The starting design is a 67-residue minibinder, two helices joined by a loop, with no reliably predicted position on its target, a SAV-6107-like HEPN domain-containing protein from Nocardia. All structures and binding changes here come from computation, not from the lab.

Target: MSDQFGHRPRRRPRRARAPRPTVAQRLAAVDRLLDGEVSDAGGVWSRATAWILRLALEQAVDDLWRRVAPDLVRCPMRAQLLALRVYATPATAARVGALWAALSRAVHHHDYDLAPAVADLRRWREQTADLAAELATTGRAPEFAWVHRELD

Starting binder: MSLEELLDAEEEYLERSKRLLERILRLVQGDDEDYTPEEKQEVKKAVTKQIKKIEKKIEAVRRKKRR

Each mutant is built on the reference, the best design so far, and compared with it. Mutations are always in the binder.

## Mutant 1

Would you expect Glu42 to Ser, in helix 2, to help engagement? Glu42 has no dependable contacts to go by.

Result: Yes, it is predicted to help, and this becomes the reference. Ser42 grazes target Cys75, Pro76 and Ala79. A small, uncharged side chain may let the helix settle here.

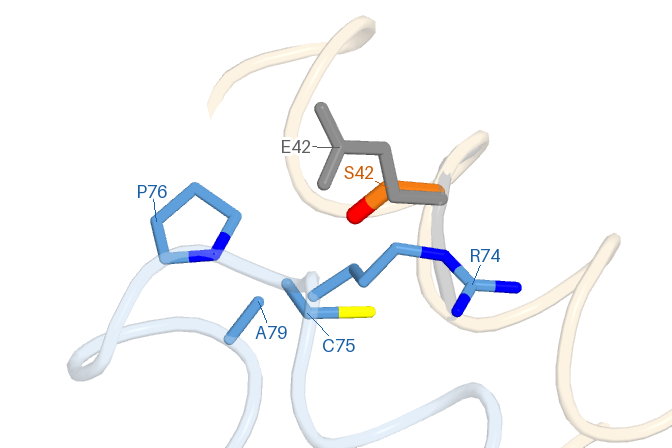
Glu42 to Ser near target Cys75, Pro76 and Ala79, with the old side chain gray, the new orange and target residues blue. Here and below, any dashes link polar atoms that lie close in one sampled model; a bond that most other predictions lack is treated as absent in the text.

## Mutant 2

Loop residue Tyr35 rests on target Arg78 and Leu82. Does binding fall after Tyr35 to Asn?

Result: No, predicted binding stays level, and Tyr35 remains. Asn35 only brushes target Arg78, Ala79 and Leu82, and binder Glu39 loses its salt bridge to Arg78. Neither ring nor bridge seems essential.

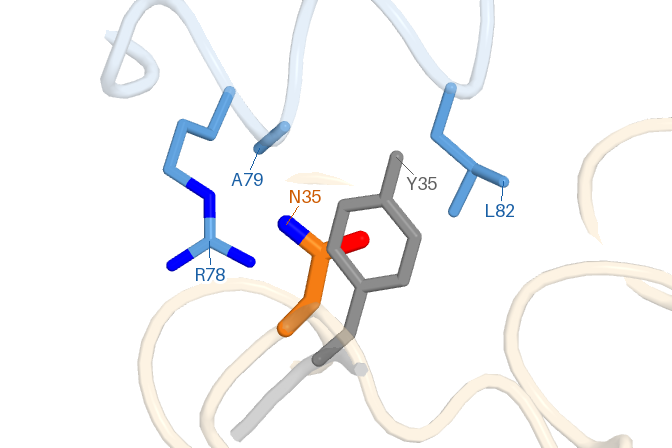
Tyr35 to Asn beside target Arg78, Ala79 and Leu82.

## Mutant 3

In helix 1, Glu12 has no lasting contact, Ile24 lies against target Ala83, Val86 and Tyr87, and Leu27 meets target Leu82. Which binds more strongly, the reference or a mutant with Glu12 to Lys, Ile24 to Val and Leu27 to Tyr?

Result: Neither; they look equivalent in the prediction, so the reference stands. Lys12 stays free, Val24 keeps the same partners, and Tyr27 adds target Val86. The hydrophobic packing survives, which probably explains the tie.

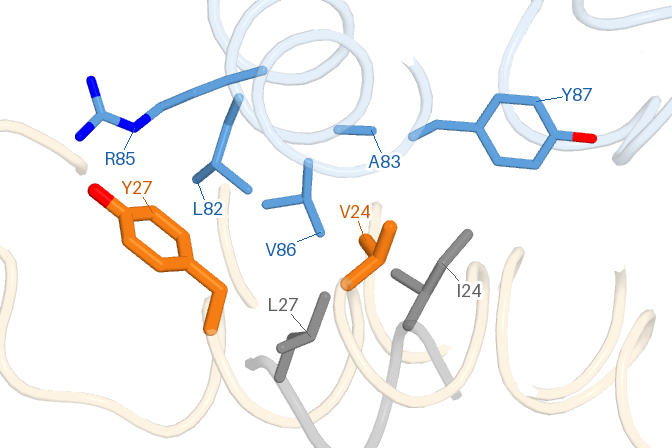
Ile24 to Val and Leu27 to Tyr beside target Leu82, Ala83, Val86 and Tyr87.

## Mutant 4

Ser42 skims target Cys75, Pro76 and Ala79, while Gln50 in helix 2 touches target Val68 and Ala69. Say we combine Ser42 to Glu and Gln50 to Glu: gain, loss or no real change?

Result: A predicted loss, so both are dropped. Glu42 meets target Pro76. Glu50 hydrogen-bonds to the backbone of target Asp71 but sits near its negative charge, and binder Lys49 loses its salt bridge to Asp71. Repulsion may contribute, as may undoing the first mutation.

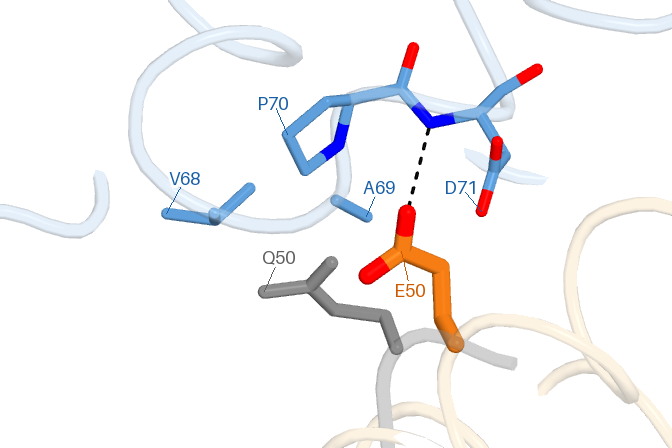
Gln50 to Glu near target Val68, Ala69 and Asp71.

## Mutant 5

Ser17 in helix 1 just reaches target Tyr87. How should Ser17 to Asn rank?

Result: Above the reference in predicted binding, so it takes over. Asn17 lies against target Tyr87 and hydrogen-bonds to it and to the Val68 backbone. The longer amide apparently links these two target helices. Meanwhile, binder Lys53 replaces Lys49 as the salt-bridge partner of target Asp71.

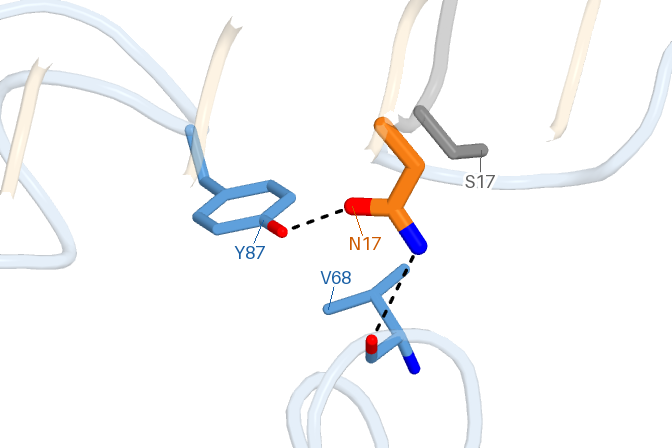
Ser17 to Asn beside target Val68 and Tyr87.

## Mutant 6

Glu10 in helix 1 makes no sustained target contact. Would you expect Glu10 to Tyr to help?

Result: No, modelled engagement seems unaffected, and the reference stays. Tyr10 finds no regular partner either, and binder Tyr13 loses its packing against target Arg140.

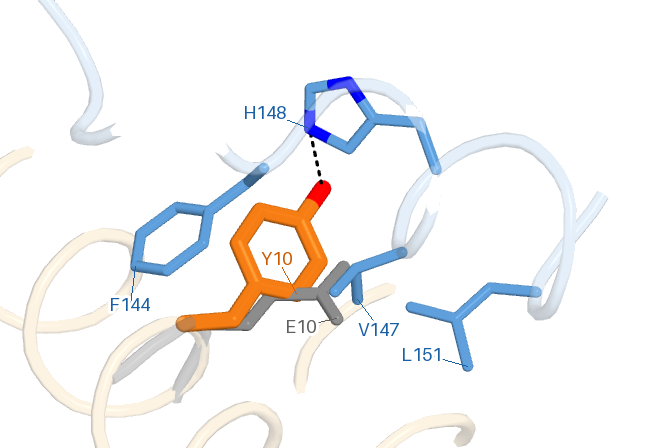
Glu10 to Tyr near target Phe144, His148 and Leu151, with the old binder overlaid on the new pose.

## Mutant 7

Tyr35 still rests on target Arg78 and Leu82. Does Tyr35 to Phe weaken binding?

Result: No, it is predicted to hold steady, and Tyr35 is kept. Phe35 retains those partners and adds target Leu81 and Arg85. The hydroxyl appears dispensable, and wider contact brings no evident benefit.

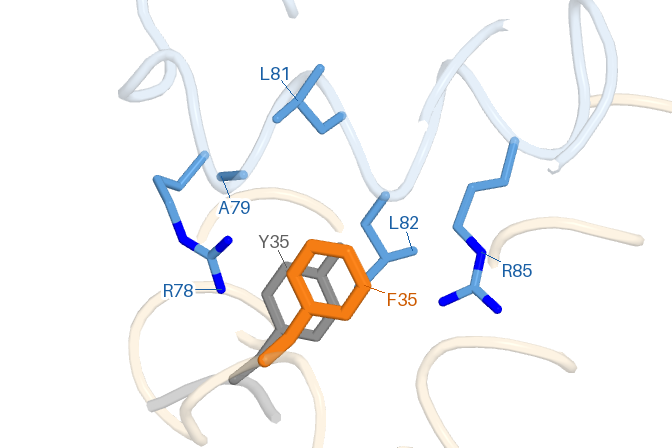
Tyr35 to Phe among target Arg78, Leu81, Leu82 and Arg85.

## Mutant 8

Asn17 hydrogen-bonds to target Tyr87 and the Val68 backbone. Which binds more strongly, Asn17 to Asp or the reference?

Result: The reference, by a large predicted margin, so Asn17 stays. Asp17 keeps the hydrogen bond to target Tyr87 but loses the packing there and the Val68 bond. Asp matches Asn in size, yet its carboxylate cannot donate to a backbone carbonyl and is costly to bury, which likely explains the drop.

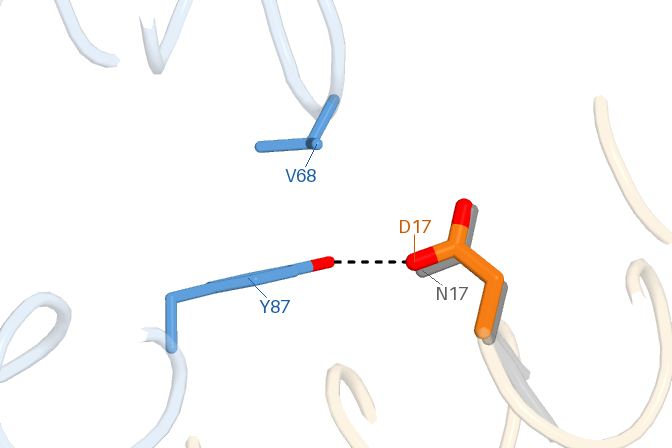
Asn17 to Asp beside target Val68 and Tyr87, with the old binder overlaid on the new pose.

## Mutant 9

Terminal Met1 touches target Leu151. In helix 1, Ala9 meets target Phe144, and Ile24 meets target Ala83, Val86 and Tyr87. Say we introduce Met1 to Lys, Ala9 to Ile and Ile24 to Met: gain, loss or neither?

Result: A large predicted loss, and none is kept. Lys1 lets go of the target, Ile9 adds target Glu143, and Met24 keeps the same partners. Binder Tyr13 leaves target Pro142. These contacts do not single out a cause.

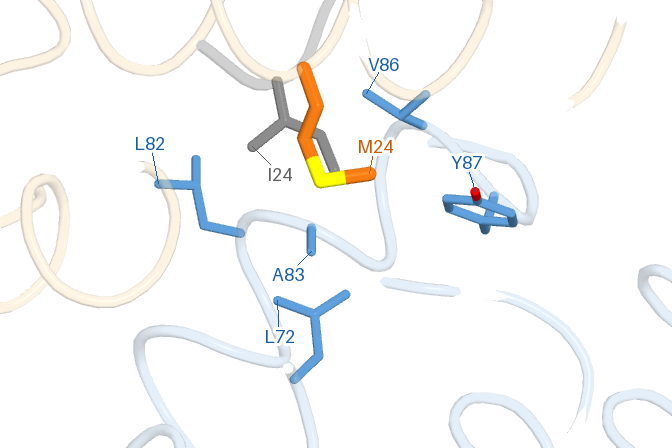
Ile24 to Met beside target Ala83, Val86 and Tyr87.

## Mutant 10

Leu21 and Arg23 in helix 1 contact target Tyr87 and Val86 respectively, and Val43 in helix 2 has target Ala79 as its packing partner. How should Leu21 to Trp, Arg23 to Gln and Val43 to Lys rank together?

Result: Far below the reference in predicted binding, so all are discarded. The binder can no longer be placed reliably. A bulky ring or a new charge may disrupt the hydrophobic face, but the effects cannot be separated.

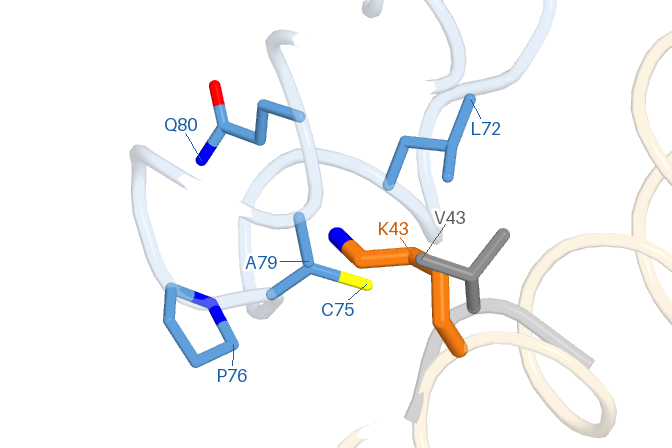
Val43 to Lys near target Leu72, Pro76 and Ala79, with the mutant overlaid on the earlier design's pose.

## Mutant 11

Glu10 lacks a steady partner, and Lys53 in helix 2 forms a salt bridge with target Asp71. Would you expect Glu10 to Tyr plus Lys53 to Glu to help?

Result: Yes, the pair is predicted to help, and both carry forward. Tyr10 meets target Pro142, while Glu53 makes no lasting contact. Binder Lys49 regains target Asp71, and Gln50 packs against target Val68. Since Tyr10 alone was neutral, Glu53 or the combination probably matters, perhaps by resettling helix 2.

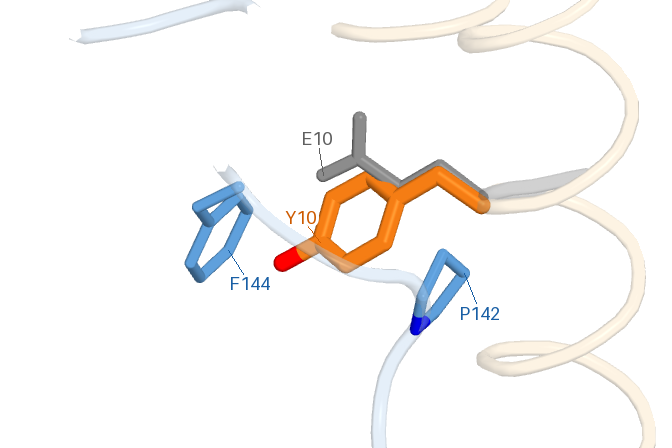
Glu10 to Tyr near target Pro142 and Phe144, with the old binder overlaid on the new pose.

## Mutant 12

In helix 1, Leu6 touches target Trp146, and Leu20 touches target Val86 and Tyr87. Tyr13 lies along target Arg140 to Pro142, hydrogen-bonding to the target's Gly139 backbone. Does binding drop with Leu6 to Lys, Tyr13 to Trp and Leu20 to Asn?

Result: No, predicted binding rises instead, making this the reference. Lys6 meets target Phe144, and Asn20 keeps Leu20's partners. Trp13 covers target Gly139 through Pro142 and hydrogen-bonds to the Arg140 backbone. Its broad ring may suit this loop, though no mutation is tested alone.

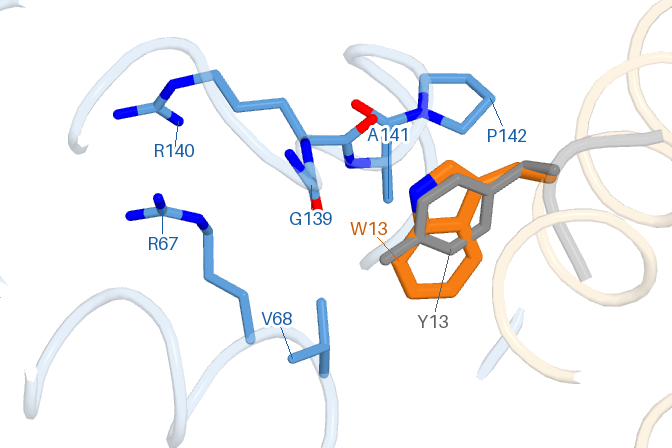
Tyr13 to Trp along target Gly139, Arg140, Ala141 and Pro142.

## Mutant 13

Gln50 sits against target Val68 and Ala69. Which binds more strongly, Gln50 to Thr or the reference?

Result: Neither; the predictions are about equal, and Gln50 stays. The shorter Thr50 keeps only target Ala69, while contacts shuffle near the start of helix 1. Reaching target Val68 from here seems optional.

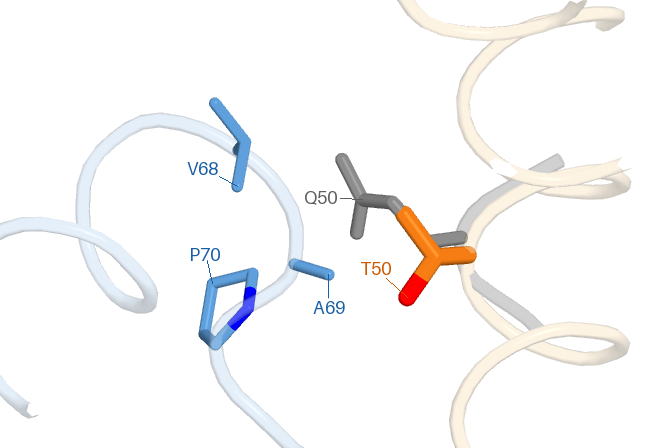
Gln50 to Thr beside target Val68, Ala69 and Pro70.

## Mutant 14

Leu7 in helix 1 and Ala60 in helix 2 each graze target Leu151, and Tyr35 rests on target Arg78 and Leu82. Say we make Leu7 to Pro, Tyr35 to Lys and Ala60 to Phe: gain, loss or little change?

Result: A predicted loss, so the reference holds. Pro7 meets target Trp146, and Phe60 meets target Leu151 and Asp152. Lys35 leaves target Leu82 and sits against the likewise positive Arg78, while binder Lys49 nears target Arg74. Charge repulsion and proline's strain on a helix are both plausible causes.

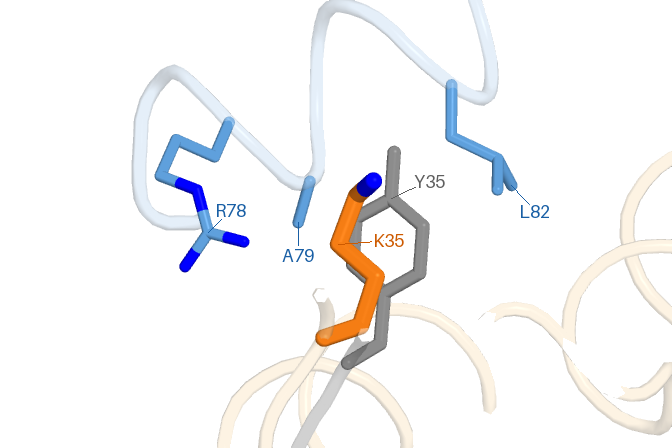
Tyr35 to Lys beside target Arg78, Ala79 and Leu82.

## Mutant 15

With Gln50 still against target Val68 and Ala69, how should Gln50 to His rank?

Result: Level with the reference in predicted binding, so it is not adopted. His50 hydrogen-bonds to the target's Val68 backbone and contacts Ala69 and Pro70. This site seems to accept varied neutral polar side chains.

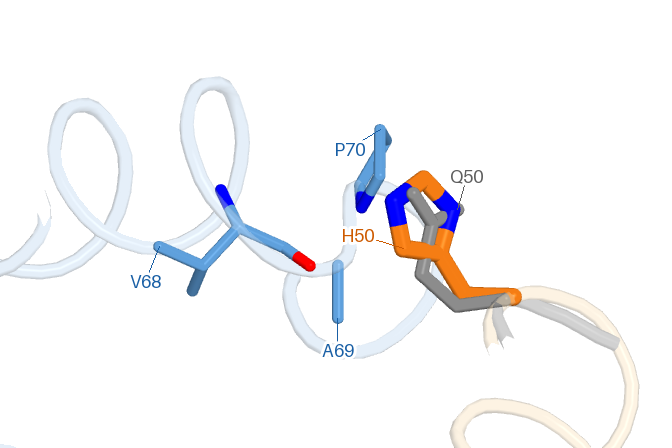
Gln50 to His beside target Val68, Ala69 and Pro70.

## Mutant 16

Asn17 packs against and hydrogen-bonds to target Val68 and Tyr87, and Arg23 touches target Val86. Would you expect Asn17 to Val with Arg23 to Tyr to help?

Result: No, they are predicted to hinder engagement, and neither is kept. Val17 retains target Val68 packing and a bond from its own backbone to Tyr87, but has no side-chain hydrogen bonds. Tyr23 still meets target Val86, while binder Leu27 leaves target Leu82. Losing the amide is a likely cause, though Tyr23 may contribute.

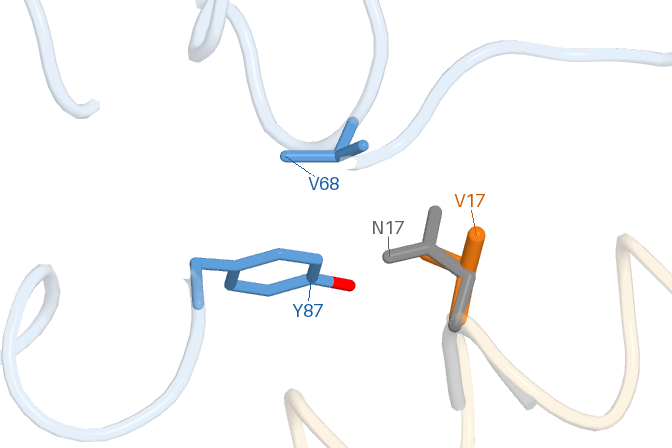
Asn17 to Val beside target Val68 and Tyr87.

## The final design

Mutant 12 is the best overall, with a confidently modelled interface and far better predicted binding than the start. It carries Lys6, Tyr10, Trp13, Asn17, Asn20, Ser42 and Glu53.

Final binder: MSLEEKLDAYEEWLERNKRNLERILRLVQGDDEDYTPEEKQSVKKAVTKQIKEIEKKIEAVRRKKRR

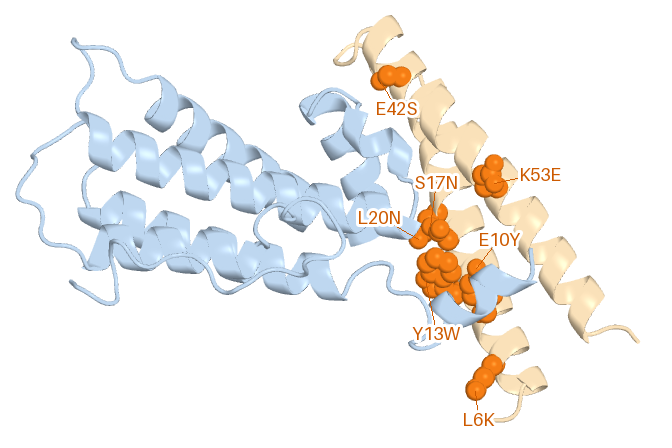
The final complex, with the target pale blue, the binder pale orange and side chains that differ from the start as orange spheres.

## What this target wants

The predictions most clearly favor Asn at binder position 17, hydrogen-bonding to target Tyr87 and the Val68 backbone, and a small Ser at 42 near target Pro76. They also support an aromatic at 13 along target Gly139 to Pro142, though Trp gains only alongside other mutations.

Hydrophobic side chains at binder positions 21, 24, 27 and 43 cover the target face formed by Ala79, Leu82, Ala83, Val86 and Tyr87. Binder Tyr10 ends up against target His148 and Leu151, and binder Glu39 and Lys49 pair with target Arg78 and Asp71. Positions 35 and 50 tolerate several neutral side chains.

The predictions argue strongly against Asp at 17. With less certainty, because the mutations come in groups, they disfavor Val at 17, a negative charge at 50 beside target Asp71, a positive charge at 35 beside target Arg78, proline in helix 1, and added bulk at 21 or charge at 43.